Reading a minibinder interface on a DjlA domain protein

The surface this binder covers is mostly helical, a mix of leucines and aromatic rings with charged side chains among them. It belongs to a co-chaperone DjlA N-terminal domain-containing protein from unclassified Zetaproteobacteria.

Target sequence: MLKRLKDLFGANADDFPADEHDIATAVAALMVEVMLMDGRMDDAEHNMIASLLQRRFGLDDDEIQTLIARATRAADKAHDLFQFTSRIIKAYAIEQRSGIIRELWGVAMADGHVDAYEEQVIRRIAELIGVHHKHFIDAKIQARESRHE

The 90-residue minibinder meets this surface with its second and third helices.

Starting sequence: SDEDAKEMKEALEELAAFEKELKEKEPGEDNEKLLKRLEKIAAKGEKAYEKHKKNKEARRGYRLFRLRLLYVIEQFMAIVRAVEAAEAAQ

Predicted complex (target, then binder):
Amino acid sequence: MLKRLKDLFGANADDFPADEHDIATAVAALMVEVMLMDGRMDDAEHNMIASLLQRRFGLDDDEIQTLIARATRAADKAHDLFQFTSRIIKAYAIEQRSGIIRELWGVAMADGHVDAYEEQVIRRIAELIGVHHKHFIDAKIQARESRHE
Amino acid sequence: SDEDAKEMKEALEELAAFEKELKEKEPGEDNEKLLKRLEKIAAKGEKAYEKHKKNKEARRGYRLFRLRLLYVIEQFMAIVRAVEAAEAAQ
């Protein structure tokens, strides 16, 4: 039974190199997942993600372009997303994982309004990285307060 | 169009119903029956994506479907592991 459940991750996971499951790629893949929920990424959302990742990991412009391209490929594959959420749980304490959720809210709020699908995406990511409902709600409030000063 | 996204929306609704059933699962329910149903739902979502992937709403729905499916699979694996551990302890 476990084997059949694992098979539902899909064949796409076999195409992604295993050495691209580092923590920076994992965090970037989650941010890209929020942006691609309607099949598109506008320049404002892309620039918000680039700025957040540069600040978080201390990356230059070339490194960010490489990271986002890698993360975009990874976001299309369920097996890779499973590995990324697992890596985040292993690497980060709950406060740090809540910080990631706060940053996802910030990306979603870039245009001033979070639609129902964006909220559903962030909620599912929070569940996948073990951020409980209270911390998910607190992260939303903190992200909104940061926008309003 | 809305018609092009309809099959994906149906797959999402079936997955949401399955997630609710899994959370409310009673001891002794047939896990094989649930797994076959989840396999059918996963195939339905994949088929809907392949058929309608030029449609923006269908692509958006498929991304949400994959996230929810991954969470549901993790929950189901936890149930199966718990059953296996209890059986091994006997």

Every structure and every change in binding described here is computed, not measured. Each variant is made from the working design, the best so far, and compared with it. Replacements are always in the binder.

Problem. K36 in helix 2 grazes target R4, and R66 in helix 3 rests on target A78. What do K36W and R66Y do?

Solution. Predicted affinity is lower. W36 still only grazes R4, while Y66 keeps A78 and adds target H79. Binder R63 stops packing against target L36, which may contribute, but neither replacement can be singled out.

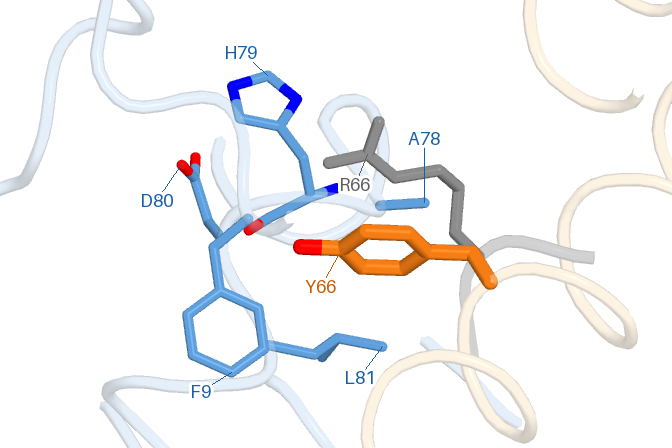
R66Y near target A78 and H79, with the old side chain gray, the new one orange and target residues blue. Here and below, any dashes link polar atoms that lie close in one sampled model; some don't hold up in repeat predictions, and the text doesn't count them.

Problem. E32 forms a salt bridge with target R4, L64 sits against target Y117, Q120 and V121, and V80 covers target M1 and L2. How does a variant with E32I, L64F and V80A fare?

Solution. Predicted affinity is much lower, and no reliable pose emerges. Isoleucine cannot form the salt bridge, and phenylalanine may crowd a site that fits leucine.

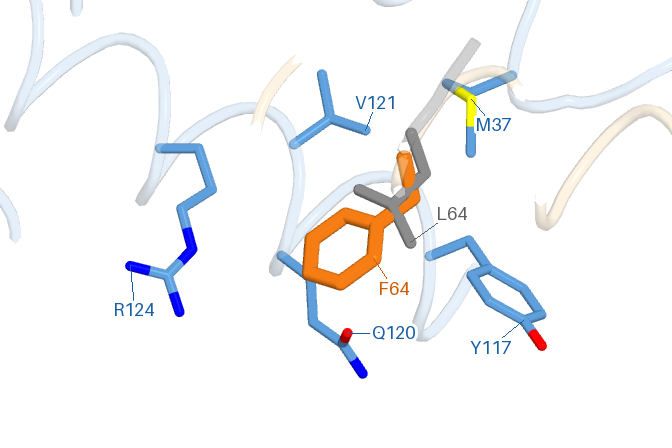
L64F beside target Y117, Q120 and V121.

Problem. Along helix 3, R60 lies against target M37 and Y117 and pairs with D115, E74 touches target F82, and E84 brushes target L2. What follows from R60H, E74V and E84M?

Solution. The variant has lower predicted affinity. H60 and V74 keep their packing and M84 settles against L2, but the D115 salt bridge goes, as does the contact of binder R66 with target A78. Histidine, shorter and mostly neutral, may be a poor substitute for arginine.

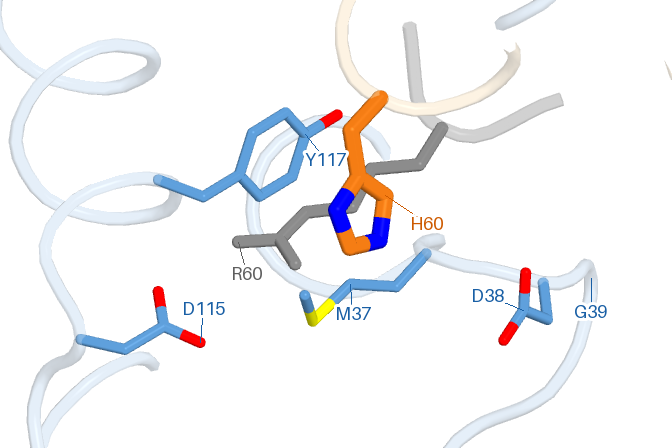
R60H with target M37, D115 and Y117.

Problem. E19 in helix 1 just reaches target R124, R60 pairs with target D115, and V80 covers target M1 and L2. What about E19Q, R60W and V80R?

Solution. Predicted affinity drops sharply, and the binder cannot be placed with confidence. A bulky ring at 60 or a charge against nonpolar residues at 80 could be responsible.

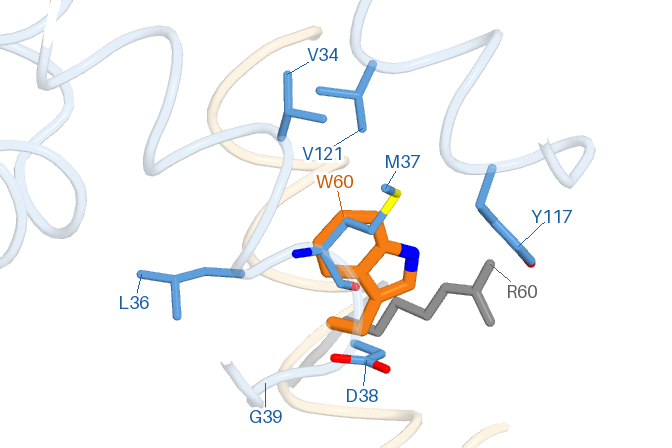
R60W, overlaid on the working design's pose, near target M37 and Y117.

Problem. L35 in helix 2 touches target M1, R4 and L5, and L64 touches target Y117, Q120 and V121. Do L35I and L64I matter?

Solution. Predicted affinity is about the same, so the working design stays. Both isoleucines keep those partners, probably because they match leucine in size and hydrophobicity, though binder N31 loses target M1.

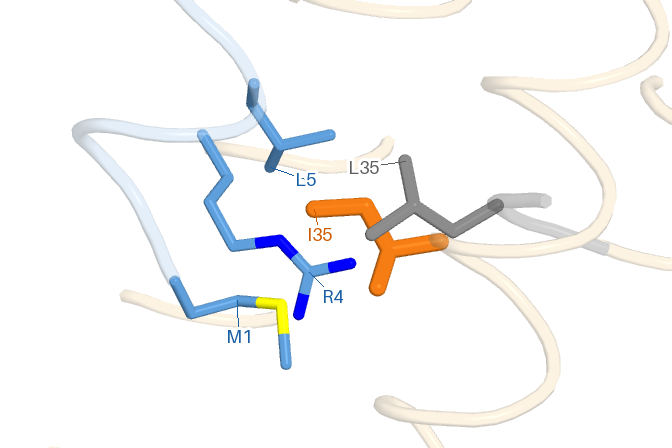
L35I against target M1, R4 and L5.

Problem. K56 skims target D38, L64 meets the target's Y117 patch, and R81 touches target L2 near the positive K6. What comes of K56Q, L64T and R81F?

Solution. Predicted affinity is far lower, with no dependable pose. One possibility is that threonine is too small and polar to stand in for L64.

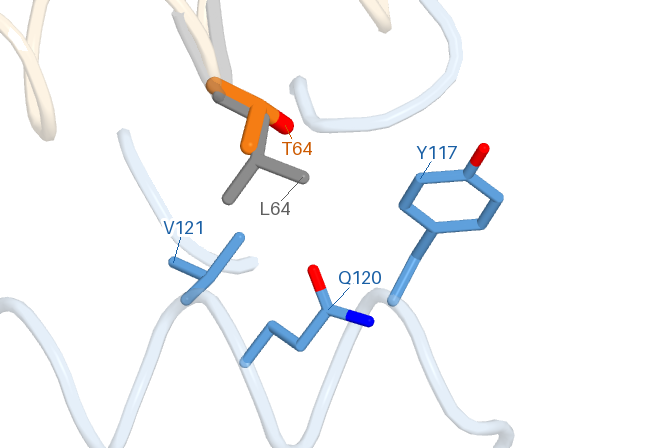
L64T, overlaid on the working design's pose, near target Y117, Q120 and V121.

Problem. In helix 3, L67 nestles against target L81, V121 and R124, I73 against target L5, L8 and F9, and V80 against target M1 and L2. How do L67Y, I73A and V80L turn out?

Solution. They give much lower predicted affinity and an uncertain pose. Tyrosine may be too large for the site at 67, although the three effects cannot be separated.

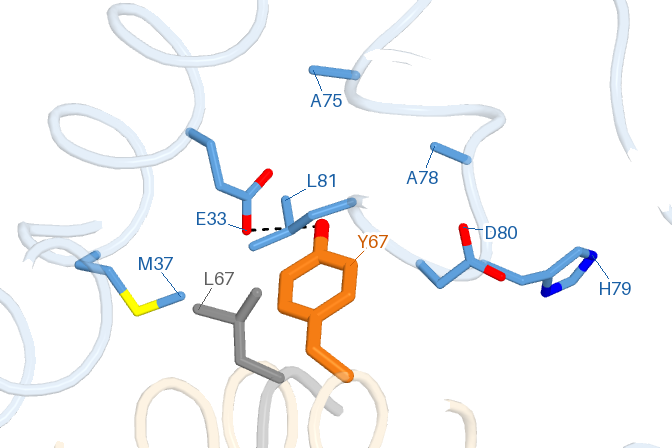
L67Y with target E33, M37 and L81.

Problem. E19 lies at the fringe of target R124, and L35 covers target M1, R4 and L5. R63 pairs with target E33 and hydrogen bonds to the backbone of target L36. What happens with E19S, L35Q and R63V?

Solution. Predicted affinity falls a long way, leaving no trustworthy structure. Valine can make neither of those polar interactions, so R63V is a plausible cause.

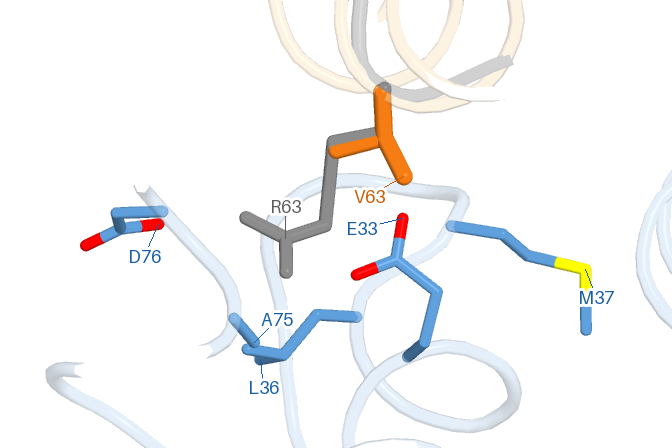
R63V, overlaid on the working design's pose, near target E33 and L36.

Problem. L69 has no steady target contact, while V80 touches target M1 and L2. What is the effect of L69Y and V80L?

Solution. Predicted affinity hardly moves. Y69 reaches target L8 and L80 adds target L5, but binder I73 loses L8 and binder R81 loses L2. The gains and losses may cancel.

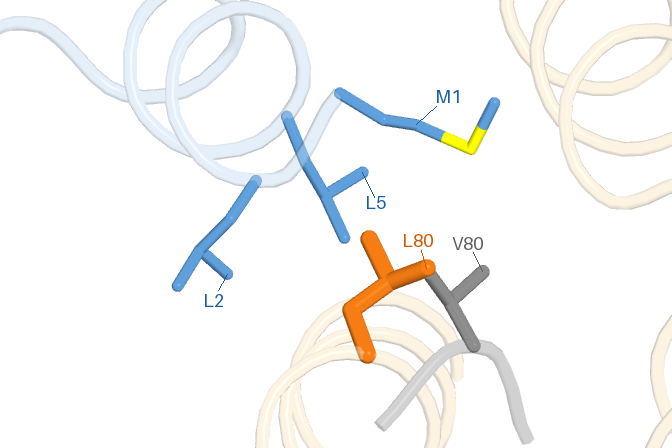
V80L beside target M1, L2 and L5.

Problem. Again E19 grazes target R124, R60 engages target M37, D115 and Y117, and V80 covers target M1 and L2. What if they change by E19D, R60K and V80A?

Solution. Predicted affinity is essentially unchanged. D19 has no steady contact, A80 keeps its partners, and K60 keeps the packing without the salt bridge. That bridge thus seems dispensable when a long, positive side chain remains. V80A also becomes a less likely cause of the earlier drop with E32I and L64F.

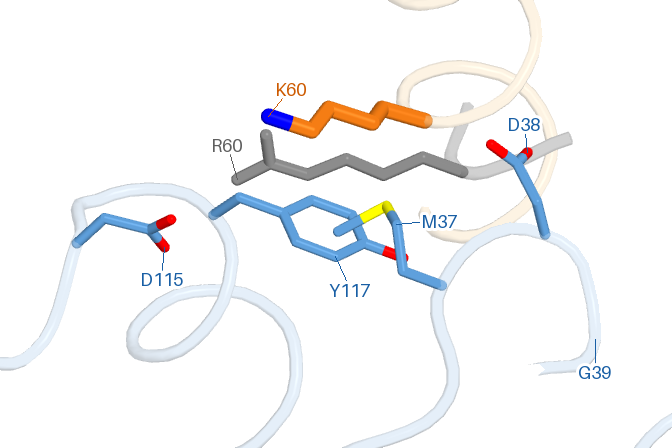
R60K near target M37, D115 and Y117.

Problem. R59 has no steady partner, R68 presses against the like-charged target R124, and L70 sits among target F9, L81, F82 and L128. Where do R59H, R68F and L70F lead?

Solution. Predicted affinity stays about level. H59 remains free, and F68 touches R124 without repulsion. F70 keeps F9 but trades its other partners for target A78, so relief at 68 may be offset by a poorer fit at 70.

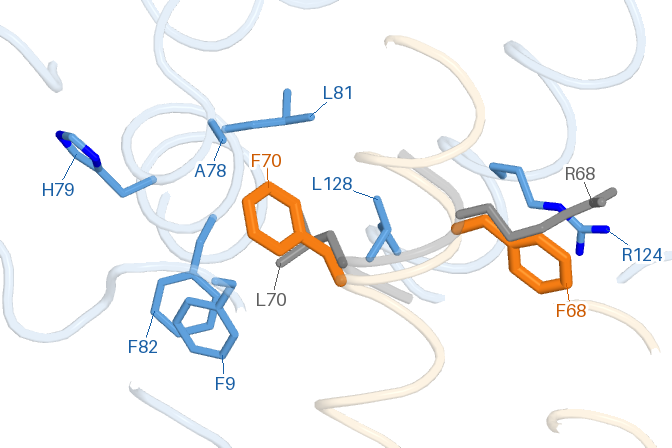
L70F and R68F among target F9, A78, F82 and R124.

Problem. With R59 making no lasting contact and V80 on target M1 and L2, what do R59T and V80I change?

Solution. Little changes in predicted affinity. T59 finds no partner and I80 keeps the same ones, suggesting that position 80 accepts several aliphatic shapes.

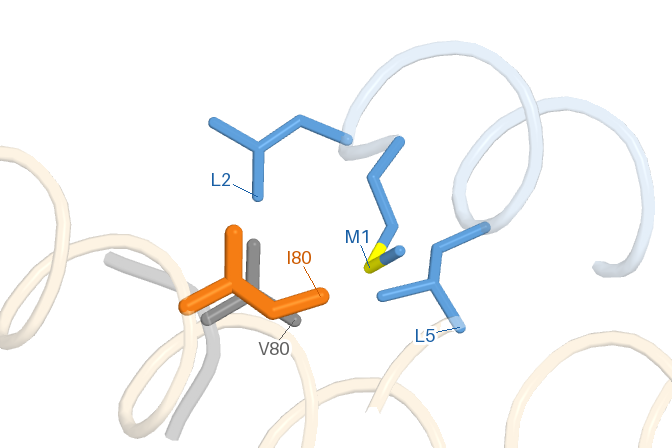
V80I with target M1, L2 and L5.

Problem. R68 lies against target R124, and M77 in the same helix touches target L2, L5 and K6. How do R68A and M77L fare?

Solution. Predicted affinity is higher, and this variant becomes the working design. A68 still touches R124, while L77 keeps L2 and L5 but loses K6. Removing a positive charge beside R124 is the likely benefit, though this pair alone cannot establish it.

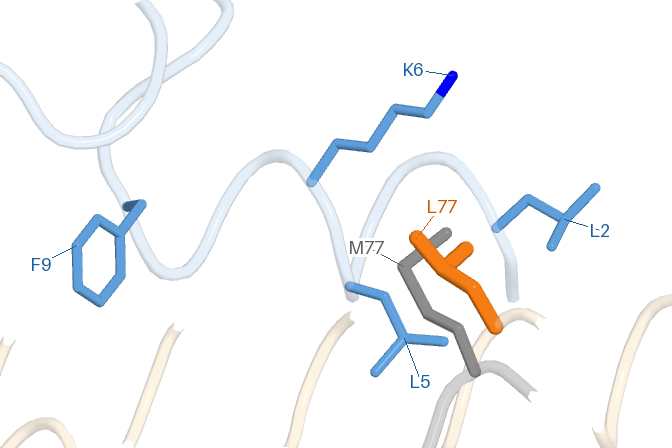
M77L beside target L2, L5 and K6.

Problem. L67 now touches target E33, V121 and R124, L77 touches target L2 and L5, and V80 touches target M1 and L2. What results from L67Y, L77F and V80F?

Solution. Predicted affinity is much lower. Y67 adds target L81 and I125, F77 trades L5 for target K6, and F80 adds L5. Meanwhile binder R59 loses a salt bridge to target D38, and binder R63 loses hydrogen bonds to target E33 and Y117. The rings may displace helix 3, and L67Y, now present in two large drops, is the main suspect.

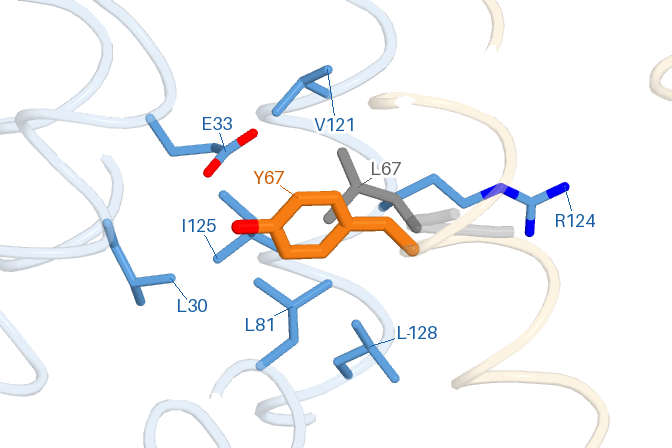
L67Y among target E33, L81, V121, R124 and I125.

Problem. In helix 2, N31 touches target M1, L35 touches target M1, R4 and L5, and L38 touches target L8. What do N31S, L35D and L38F do?

Solution. Predicted affinity holds roughly steady. S31 loses contact, D35 keeps only M1 and hydrogen bonds to its backbone, and F38 moves to R4. Binder E46 takes over from binder E32 in pairing with R4, so this edge appears adaptable.

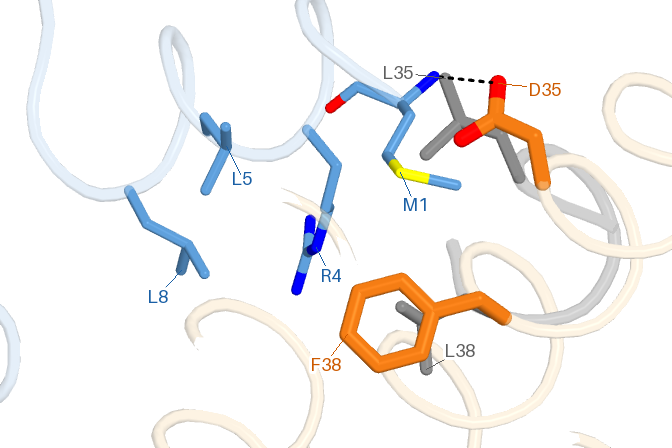
L35D and L38F near target M1, R4, L5 and L8.

Problem. E39 pairs with target R4 and touches L8, while I73 meets target L5, L8 and F9. How does the design respond to E39Q and I73L?

Solution. Its predicted affinity is similar. Q39 keeps L8 without the salt bridge, and L73 gives up L5, suggesting that neither lost contact is essential.

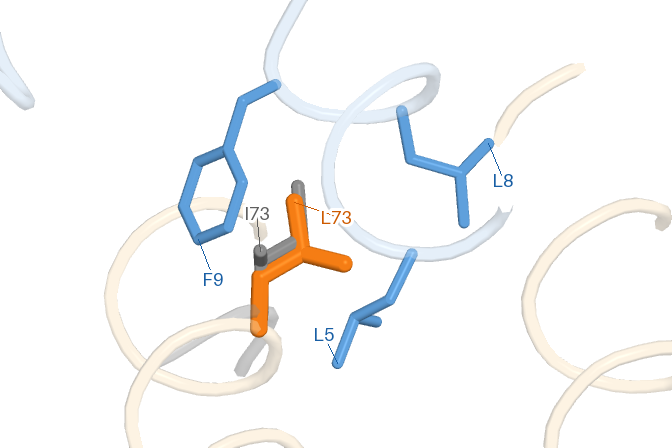
I73L against target L5, L8 and F9.

Problem. N31 touches target M1. In this working design, R66 and L69 both touch target F9, and R66 also lies against target D76 and hydrogen bonds to its backbone. What about N31L, R66L and L69F?

Solution. Predicted affinity is far lower, and the pose is unresolved. Leucine cannot supply arginine's hydrogen bond, and the earlier decline with R66Y also hints that arginine matters here.

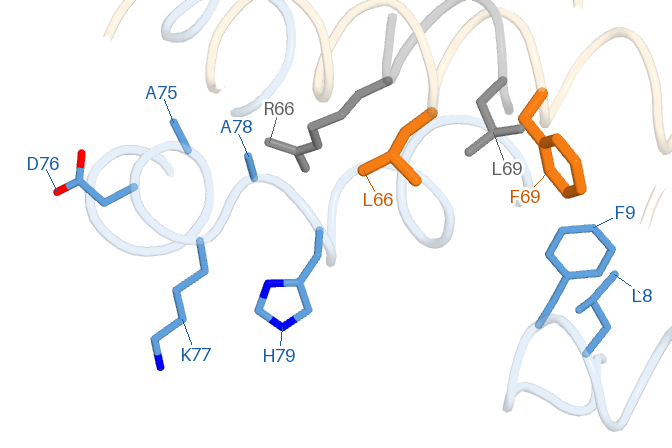
R66L and L69F near target F9, D76 and A78.

Problem. L77 rests on target L2 and L5, and V80 on target M1 and L2. What follows from L77M and V80L?

Solution. There is no appreciable change in predicted affinity. M77 regains target K6, and L80 keeps the same partners. Since restoring methionine seems to cost little, R68A probably supplied the earlier gain.

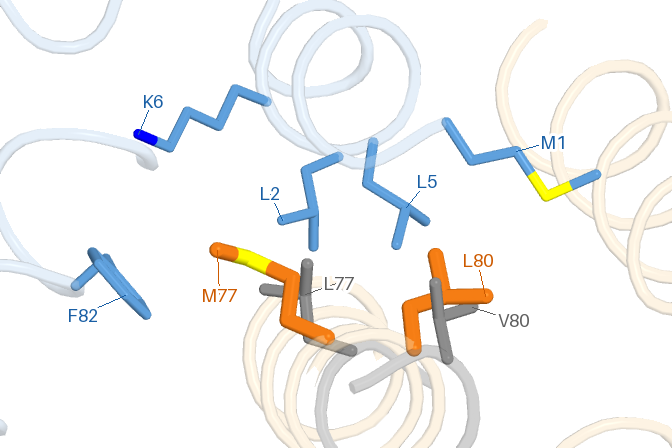
L77M and V80L with target M1, L2, L5 and K6.

Problem. A68 touches target R124, I73 touches target L5, L8 and F9, and R81 sits near the like-charged target K6. What is the outcome of A68N, I73S and R81L?

Solution. Predicted affinity is higher, and all three replacements are carried forward. N68 hydrogen bonds to R124, S73 keeps only F9, and binder L81 lies against target L2. The new bond and the removal of repulsion may outweigh the packing lost at 73, but no variant isolates them.

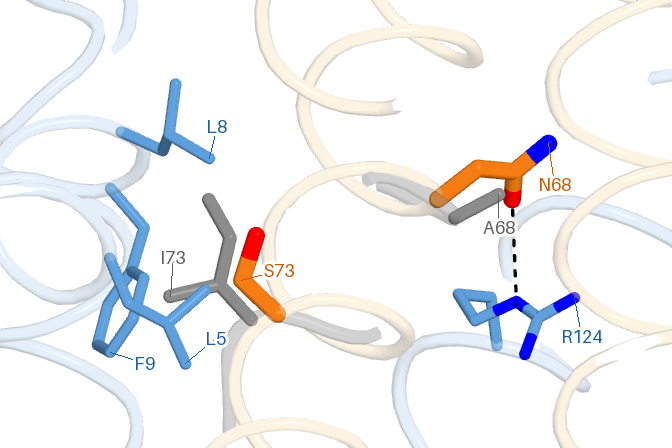
I73S and A68N with target L5, L8, F9 and R124.

This last variant is the best overall. It differs from the start by R68N, I73S, M77L and R81L, with much higher predicted affinity and a confidently modelled interface.

Final sequence: SDEDAKEMKEALEELAAFEKELKEKEPGEDNEKLLKRLEKIAAKGEKAYEKHKKNKEARRGYRLFRLNLLYVSEQFLAIVLAVEAAEAAQ

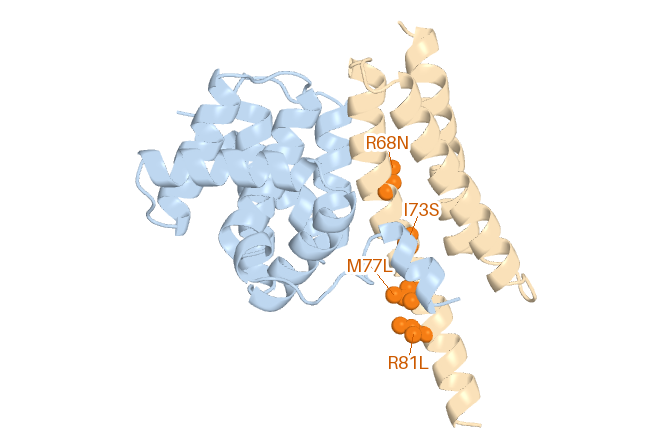
The final complex, with the target pale blue, the binder pale orange and side chains that differ from the start as orange spheres.

The predictions favor an interface carried by helix 3, with a middle of leucine-sized nonpolar side chains. Binder position 64 takes leucine or isoleucine against target Y117 and V121, L67 fits between target L81 and V121, and L70 meets target F9, F82 and L128. Beside them, arginines at 63 and 66 suit target E33 and the backbone around target A75 and D76, while 60 suits arginine or lysine against target M37 and Y117.

Near target R124 and K6, the predictions favor neutral residues, such as asparagine or alanine at binder position 68 and leucine at 81. Positions 77 and 80 suit nonaromatic hydrophobic side chains on the target's N-terminal helix, while position 73 and much of the helix 2 edge appear more forgiving. With the caution that replacements come in groups, the predictions argue against rings at 60, 64 or 67, threonine at 64, a charge at 80, and giving up the arginine at 63 or 66.